Asp81, an acidic residue at the edge of a helix, is the most distinctive feature of this site on the target, the plasmid stabilization protein from Pseudomonadota. Near it lie a second acid, Glu78, two basic residues, Arg3 and Arg76, and the greasier surface of Met1, Leu4, Val6, Tyr85 and Leu87. Every structure and outcome described here was computed, and no laboratory measurement of affinity supports any of them.

Target sequence: MPRLIVTEGAAKGLERCRRFLSDKDPQVARRAAQAIERQFARLEESPEVGRPFPDLPELRVLIIEFGDSGYVALYRYERADDTAYVLAFRHQKEAGY

The binder was an antibody Fv, with a heavy chain (HC) and a light chain (LC), each numbered straight along its own sequence.

Starting design: VH: EVQLVESGGGLVQPGGSLRLSCAASGFTIDKKELSWVRQAPGKGLEWVSVITAEGTPKYADSVKGRFTISRHNSKNTLYLQMNSLRAEDTAVYYCARQIGHKIVWGQGTTVTVSS VL: DIVMTQSPSFLSASVGDRVTITCRASQGISKYLAWYQQKPGKAPKLLIYAASRLQSGVPSRFSGSGSGTEFTLTISSLQPEDFATYYCQQSSWGPTWTFGQGTKLEIK

A model of the two together, with the target as the first chain:
Amino acid sequence: MPRLIVTEGAAKGLERCRRFLSDKDPQVARRAAQAIERQFARLEESPEVGRPFPDLPELRVLIIEFGDSGYVALYRYERADDTAYVLAFRHQKEAGY
Amino acid sequence: EVQLVESGGGLVQPGGSLRLSCAASGFTIDKKELSWVRQAPGKGLEWVSVITAEGTPKYADSVKGRFTISRHNSKNTLYLQMNSLRAEDTAVYYCARQIGHKIVWGQGTTVTVSS
Amino acid sequence: DIVMTQSPSFLSASVGDRVTITCRASQGISKYLAWYQQKPGKAPKLLIYAASRLQSGVPSRFSGSGSGTEFTLTISSLQPEDFATYYCQQSSWGPTWTFGQGTKLEIK
Repeated sequence: MPRLIVTEGAAKGLERCRRFLSDKDPQVARRAAQAIERQFARLEESPEVGRPFPDLPELRVLIIEFGDSGYVALYRYERADDTAYVLAFRHQKEAGY
Repeated sequence: EVQLVESGGGLVQPGGSLRLSCAASGFTIDKKELSWVRQAPGKGLEWVSVITAEGTPKYADSVKGRFTISRHNSKNTLYLQMNSLRAEDTAVYYCARQIGHKIVWGQGTTVTVSS
Repeated sequence: DIVMTQSPSFLSASVGDRVTITCRASQGISKYLAWYQQKPGKAPKLLIYAASRLQSGVPSRFSGSGSGTEFTLTISSLQPEDFATYYCQQSSWGPTWTFGQGTKLEIK
């Protein structure tokens, strides 16, 4: 069973997203955290579930739907470690925030 | 088949230094997460240090500033440099690698810090 | 940092008994908890990972349960070879590990 590691880059993105929602509505932030956790659990079962990142086939993208939008997790699966490393995390519209 | 063999343990005086080695076989250590865990006599397991796949070292508070973890890729060997040793550092030191949720352990090397 | 607290620290039981060992985390760790068995002079052996998943080759009398902050290892019918020290270990989504202080199980 694959392990999941949230790197510092992804952890910063997760905290940024959590803080944004928590400032508006803590209950929504909690539901978003649960949605993210469920999708991260999929990586621990099937690390290939994300879509390949263009031009860098070792990287994959996991789309996490939530409400009218969602989140994007960039990750890499290392077979030698049996570990998915989540490298970055952002809201789907973060560039348009 | 992944194997880890520790060496370099021994008797050292308080304030002394010692370098532990962990020779890896069955994989290359470059860009791999590798850890040290110790167990004092009659005591439990204590995580000591990790070098992450990205190469970032992390340490338990009890050894921060005194111990340094590193990899030597051409020798396929992980090191733990231990400086300013104290009596409470006396333990069996294990090298360990996590693959998924499973930890592969070495057999350990004994460090004794005594006057 | 996450502190793992095991109880009891010491347990004495007879062959055939059902025993339980509890591990509590100082903050939520979801299901990211493993149970290890260690016999004197040996490296620890994995029994349970992801709170409840039995490692291959481990007897089915071992089981794990829990999530969040409270976790339990159960041995349904204690055997003579189960004399050992048991450790819980967490390695959530970070690279650092934390072990419980251990539970020494003696067979009467």

In the starting model, HC Arg97 formed a salt bridge with Asp81 and reached the backbone of Ala80, while HC Gly100 paired backbone to backbone with Asp81. HC Glu33 bridged to the target's Arg3 and HC Lys58 to its Glu8. On the light chain, Lys31 bridged to Glu44, and Trp93 lay over Leu4, Val6, Glu37 and Phe40. This was the first reference.

The first design carried HC Lys32Arg, in CDR-H1. The lysine had only grazed the target's Ala80 and Asp81. The change brought a predicted gain, and the design became the reference. Arg32 formed salt bridges with both Glu78 and Asp81. Lysine carries the same charge, so the advantage probably lies in arginine's larger, flatter charged group, which can serve two acids at once.

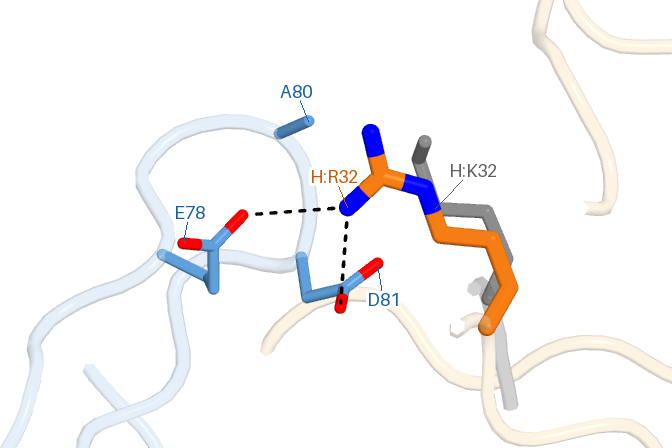
HC Lys32Arg beside target residues Glu78, Ala80 and Asp81, with the old side chain in gray, the new one in orange and the target's residues in blue. In every panel, a dashed line is a polar contact in that particular model; the text goes by what most predictions agree on, which may be fewer bonds.

Next came LC Trp93Leu, in CDR-L3. The tryptophan packed against Leu4, Val6, Glu37 and Phe40, hydrogen-bonded to Glu44, and shared a backbone pairing with Val6. Predicted affinity fell, and the reference stayed. Leu93 kept the backbone pairing and the contact with Leu4 but lost the rest. A smaller side chain with no ring and no hydrogen-bonding group likely covers too little of this surface.

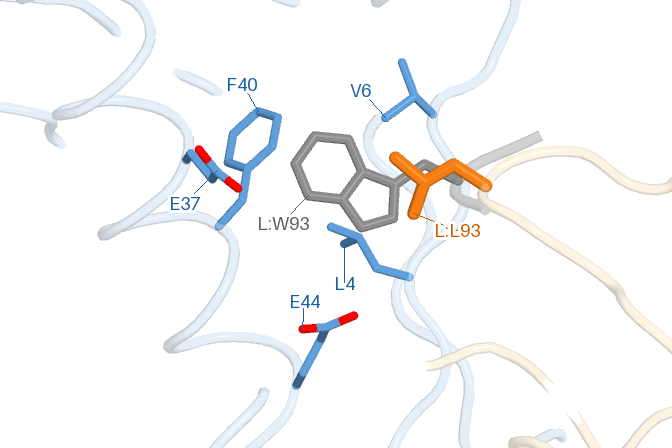
LC Trp93Leu with target residues Leu4, Val6, Glu37, Phe40 and Glu44.

LC Tyr49Glu changed a framework residue next to CDR-L2, where the tyrosine made only a marginal contact with the target's Met1. The change was predicted to be very harmful, so the reference was kept. The model no longer settled on a trustworthy binding arrangement, leaving no new contacts to read. A negative charge suits greasy Met1 poorly, but so slight an original contact does not explain so large a loss.

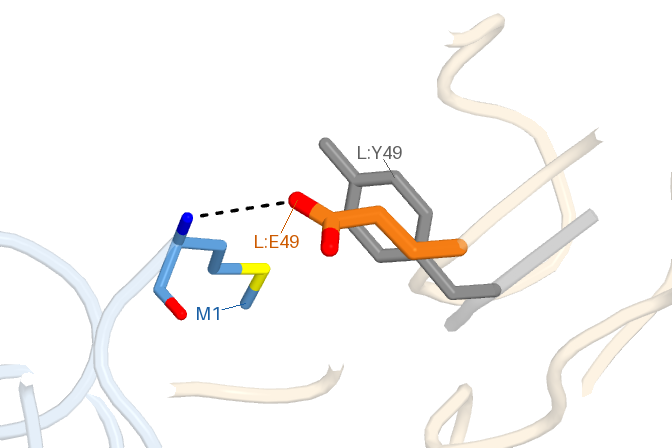
LC Tyr49Glu near target residue Met1.

Another design combined HC Glu54Ile/His101Glu with LC Tyr49Asp/Trp93Tyr. HC Glu54, in CDR-H2, had rested on Thr7, and HC His101, in CDR-H3, had touched Met1 and hydrogen-bonded to the backbone of Pro2. LC Tyr49 and Trp93 had their earlier contacts. There was a large predicted loss, and the reference stood. No reliable arrangement emerged, so the blame cannot be divided. An acid at LC position 49 had already been predicted to do great harm alone, which makes Tyr49Asp a suspect but no more.

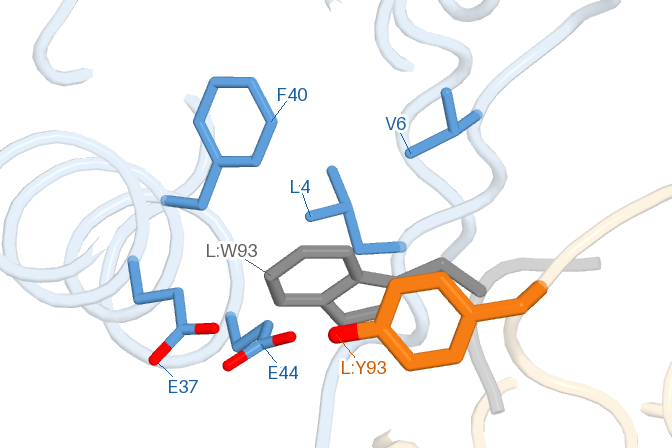
LC Trp93Tyr with target residues Leu4, Val6, Glu37, Phe40 and Glu44.

The following design joined HC Arg32Lys/Ile103Ser to LC Arg53Lys/Trp93Leu. HC Arg32 held its two salt bridges, HC Ile103 had no steady contact with the target, LC Arg53 in CDR-L2 lay against Met1, and LC Trp93 covered its patch as before. Predicted affinity fell sharply, and the reference was unchanged. Again the binding arrangement was lost from the model. Trp93Leu alone had cost less and left a readable interface, so it probably does not account for the whole fall; the contacts cannot say what does.

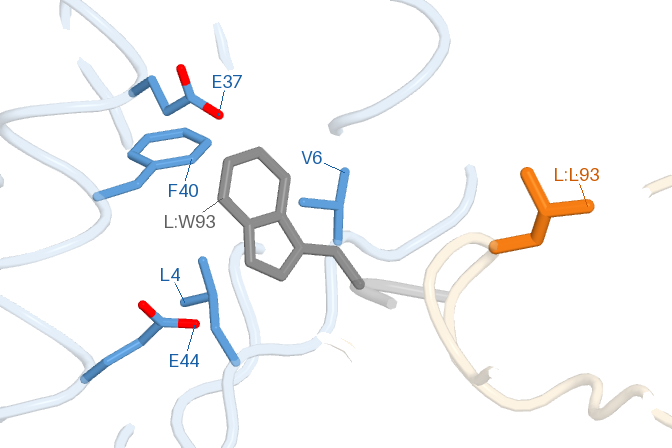
LC Trp93Leu laid onto the earlier design's pose, with target residues Leu4, Val6, Glu37, Phe40 and Glu44.

HC Gly100Phe placed an aromatic side chain in CDR-H3, at the glycine whose backbone paired with that of Asp81. The result was a large predicted loss, and the design was set aside. No dependable arrangement remained. The likely reason is size: glycine has no side chain, and a bulky ring may not fit where the loop runs close to the target.

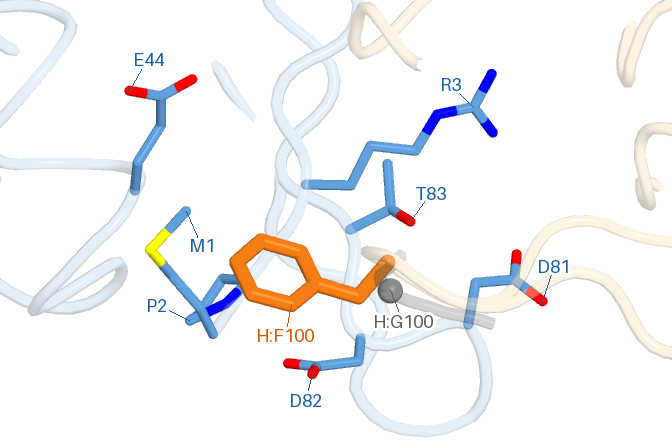
HC Gly100Phe laid onto the earlier design's pose, with target residues Met1, Pro2, Arg3, Glu44, Asp81, Asp82 and Thr83.

The next design made four heavy-chain changes, Ala53Ser/Glu54Phe/Gly55Ile/Gln98Pro. In CDR-H2, Ala53 had packed on Tyr85 and Glu54 on Thr7, while Gly55 had no steady contact. In CDR-H3, Gln98 had packed on Arg3 and hydrogen-bonded to it. Together the changes were predicted to be helpful, and this design became the new reference. Phe54 now covered Arg76, Glu78, Tyr85 and Leu87, and Ile55 reached Thr7. Ser53 only skimmed Arg76, and Pro98 kept the packing on Arg3 without the hydrogen bond. The broad contact of Phe54 is a plausible source of the gain, but the changes came together and none can be credited alone. The light chain shifted too: Trp93 gave up Leu4, Glu37 and its backbone pairing with Val6.

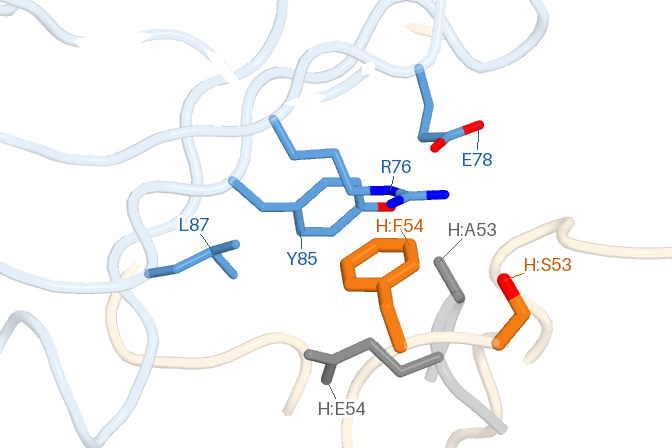
HC Glu54Phe and Ala53Ser, with the old binder laid onto the new pose, and target residues Arg76, Glu78, Tyr85 and Leu87.

HC Arg32Tyr returned to CDR-H1, where Arg32 now packed on Ala80 and Asp81 as well as bridging to Glu78 and Asp81. Predicted affinity dropped a long way, leaving the reference in place. Tyr32 kept the packing but neither salt bridge. An uncharged ring cannot answer two acids, which probably matters here. Nearby, HC Glu33 also lost its contacts with Tyr85, and HC Pro98 its packing on Arg3.

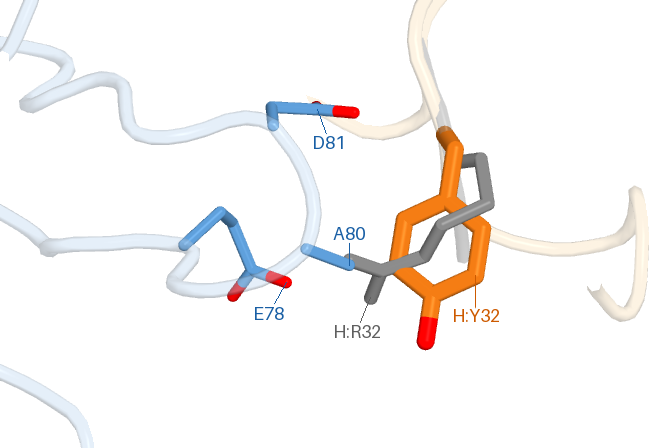
HC Arg32Tyr with target residues Glu78, Ala80 and Asp81.

HC Glu33Asp shortened the neighboring side chain. In the reference, Glu33 bridged to Arg3, hydrogen-bonded to Tyr85 and packed on it, while its backbone bonded to Asp81. The change was predicted to be harmful, and the reference remained. Asp33 merely brushed Ile5, Asp81 and Tyr85. Since the charge is the same, the shorter reach of aspartate is the likely problem.

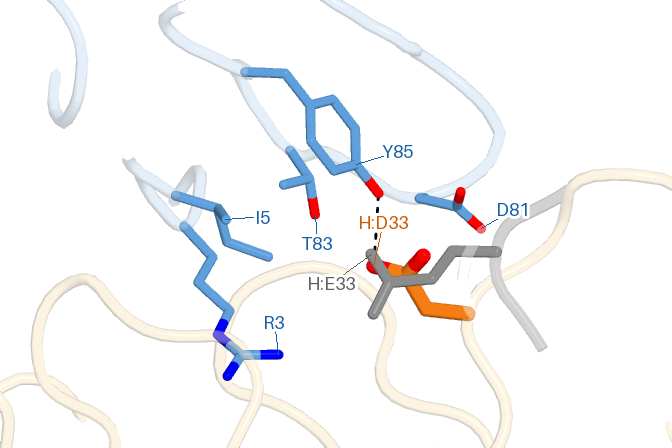
HC Glu33Asp with target residues Arg3, Ile5, Asp81, Thr83 and Tyr85.

A further design paired HC Phe54Pro/His101Tyr with LC Ser30Thr/Gly94Asp. Phe54 spanned its four-residue patch, and His101 touched Met1, Arg3 and the backbone of Pro2. LC Ser30 was barely in contact with Glu37, and LC Gly94 paired backbone to backbone with Val6. A large predicted loss followed, with no change of reference. Pro54 kept only Tyr85, and Asp94 had no steady contact. Tyr101, by contrast, packed on Met1, Pro2 and Arg3 and gained a hydrogen bond to Glu44. Lost coverage at position 54 and the lost pairing at position 94 may both contribute, but the design cannot separate them.

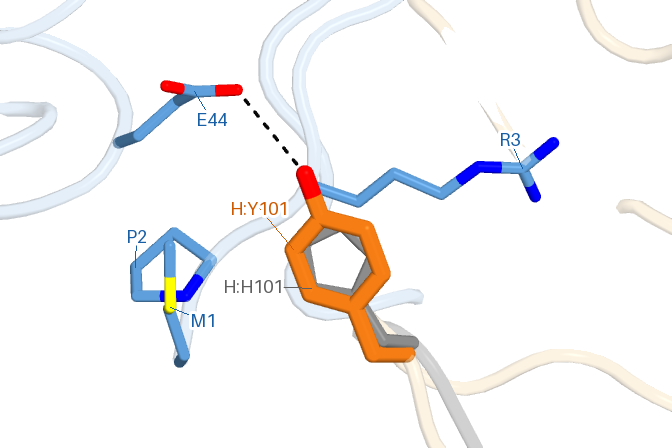
HC His101Tyr with target residues Met1, Pro2, Arg3 and Glu44.

Then came HC Ser53Pro/Phe54Tyr/Pro98Gln with LC Trp93Leu. Ser53 had grazed Arg76, Phe54 had covered its patch, and Pro98 had packed on Arg3; LC Trp93 now sat against Val6, Ala11 and Leu14. The model gave a predicted loss, so the reference held. Tyr54 still packed on Tyr85 and Leu87 and added hydrogen bonds to Arg76 and Glu78. Pro53 packed on Tyr85, Gln98 stayed on Arg3, and Leu93 touched Leu4 and Val6. With so much contact retained, the cause is unclear, though Trp93Leu had also carried a predicted cost when tested alone in the earlier reference.

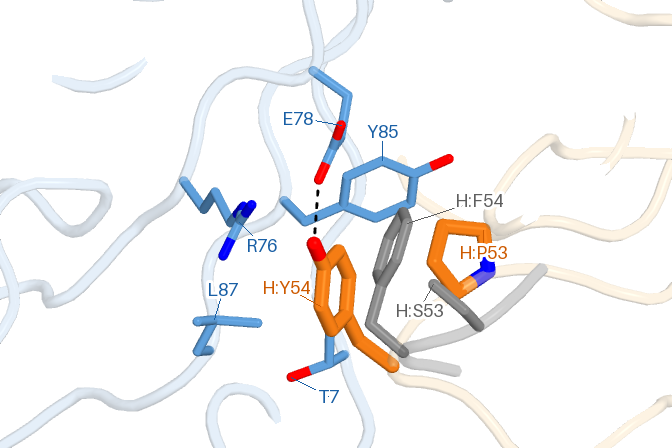
HC Phe54Tyr and Ser53Pro, with the old binder laid onto the new pose, and target residues Thr7, Arg76, Glu78, Tyr85 and Leu87.

Four heavy-chain changes made up the design Phe54Trp/Arg97Tyr/Pro98Trp/His101Tyr. Phe54, Pro98 and His101 had the contacts already described, and Arg97 held its salt bridge with Asp81 and its hydrogen bond to the backbone of Ala80. Predicted affinity fell heavily, and the reference did not move. The model offered no convincing arrangement. Replacing Arg97 removes a positive charge facing Asp81, a reasonable concern, but the fault could lie with any of the four.

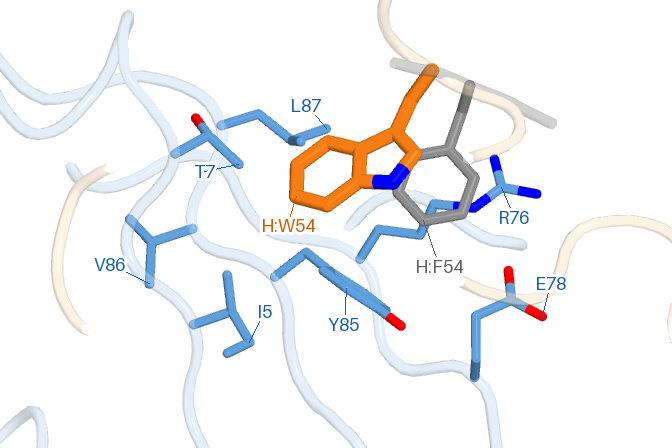
HC Phe54Trp laid onto the earlier design's pose, with target residues Ile5, Thr7, Arg76, Glu78, Tyr85, Val86 and Leu87.

HC Phe54Arg tested a charged side chain on the patch of Arg76, Glu78, Tyr85 and Leu87. It brought a predicted loss, and the reference was retained. Arg54 bridged to Glu78 and packed on Arg76 and Tyr85, but its charge sat close to the like charge of Arg76. That repulsion probably offsets some of what the salt bridge offers.

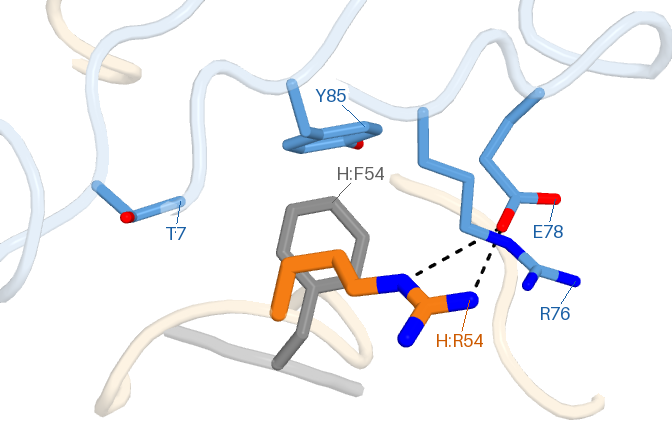
HC Phe54Arg, with the old binder laid onto the new pose, and target residues Thr7, Arg76, Glu78 and Tyr85.

HC Gly100Ile put a branched aliphatic side chain at the glycine paired with Asp81. This was predicted to be severely harmful, and the design was not carried forward. The modelled interface could not be trusted, as with phenylalanine. The two side chains share bulk rather than aromaticity, so crowding is the likelier explanation.

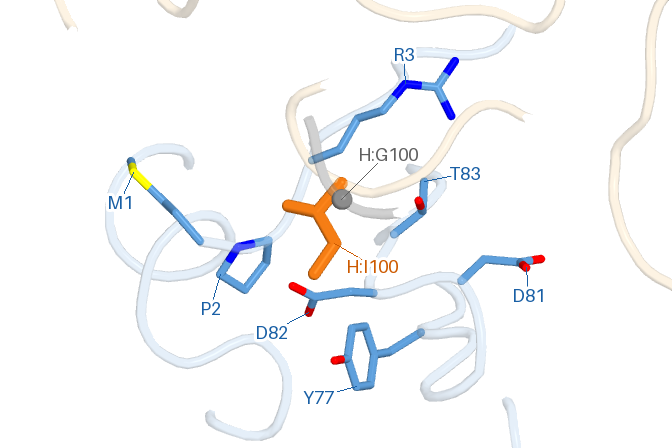
HC Gly100Ile laid onto the earlier design's pose, with target residues Met1, Pro2, Arg3, Tyr77, Asp81, Asp82 and Thr83.

HC Phe54Gly removed the side chain that covered Arg76, Glu78, Tyr85 and Leu87. Predicted affinity declined, and the reference stayed. Gly54 made no steady contact, and although neighboring Ile55 moved onto Tyr85, that seems not to have made up for the lost aromatic surface.

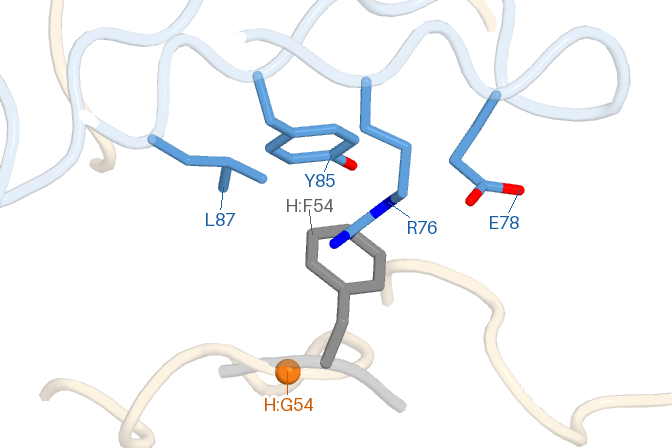
HC Phe54Gly with target residues Arg76, Glu78, Tyr85 and Leu87.

HC Pro98Ile/Gly100Ala/His101Pro and LC Ser30Glu were combined in another design. They altered the packing on Arg3, the residue paired with Asp81, the contacts with Met1, Arg3 and the Pro2 backbone, and a marginal touch on Glu37. The outcome was a large predicted loss, with the reference kept. No credible arrangement survived, so the separate effects, including that of a mere methyl group at position 100, remain unknown.

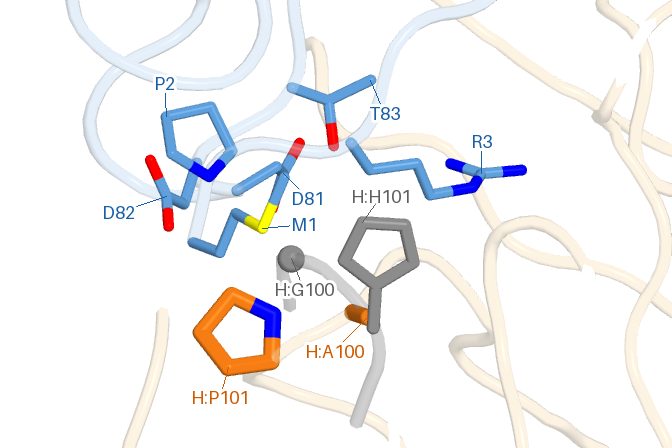
HC Gly100Ala and His101Pro laid onto the earlier design's pose, with target residues Met1, Pro2, Arg3, Asp81, Asp82 and Thr83.

HC Gly100Ser tried a small polar side chain at that same glycine. It too carried a predicted loss, though a smaller one than phenylalanine or isoleucine, and the reference was unchanged. Ser100 kept the backbone pairing with Asp81, hydrogen-bonded to the backbone of Met1 and packed on Asp82. Elsewhere, Glu33 lost its packing on Tyr85, Phe54 its contact with Leu87, and Pro98 its packing on Arg3. Even a small side chain may disturb the fit around this loop.

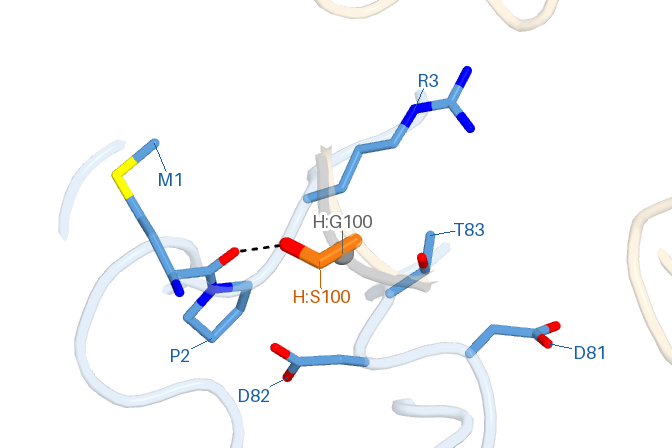
HC Gly100Ser with target residues Met1, Pro2, Arg3, Asp81, Asp82 and Thr83.

The best design overall was therefore the one with HC Lys32Arg/Ala53Ser/Glu54Phe/Gly55Ile/Gln98Pro and an unchanged light chain. Its predicted affinity was far above that of the starting design, and its modelled interface was confident.

Final design: VH: EVQLVESGGGLVQPGGSLRLSCAASGFTIDKRELSWVRQAPGKGLEWVSVITSFITPKYADSVKGRFTISRHNSKNTLYLQMNSLRAEDTAVYYCARPIGHKIVWGQGTTVTVSS VL: DIVMTQSPSFLSASVGDRVTITCRASQGISKYLAWYQQKPGKAPKLLIYAASRLQSGVPSRFSGSGSGTEFTLTISSLQPEDFATYYCQQSSWGPTWTFGQGTKLEIK

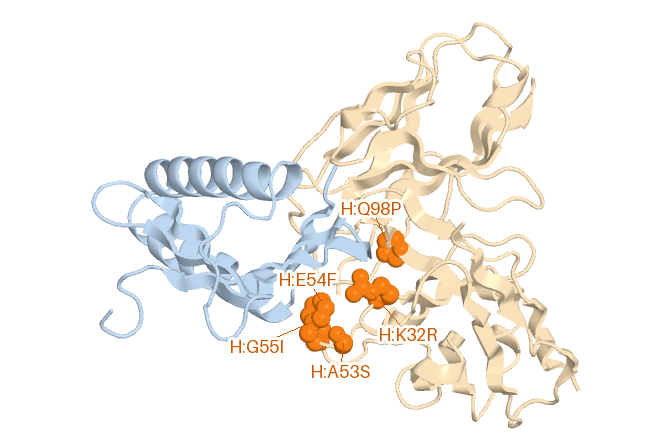
The whole final complex, with the target in pale blue, the binder in pale orange, and the side chains that differ from the start as orange spheres.

What this target wants, according to the predictions, is first a positive charge facing its acids. Arginine is favored at HC position 32, where it meets Glu78 and Asp81; lysine was weaker at the start, and tyrosine much weaker later. HC Arg97 also answers Asp81, but it was replaced only in company, so its importance is inferred. HC position 33 favors glutamate, long enough to reach Arg3 and Tyr85, over aspartate. HC position 54 favors the broad, uncharged ring of phenylalanine over Arg76, Glu78, Tyr85 and Leu87; glycine and arginine were each predicted to be worse, while tyrosine, tryptophan and proline were tried only in mixtures. HC position 100 should stay glycine, since every replacement tested alone carried a predicted loss, largest for the bulky ones. On the light chain, tryptophan is favored over leucine at position 93, and an acid at position 49 is best avoided. The merits of Ser53, Ile55 and Pro98 remain open, because their arrival was never separated from that of Phe54.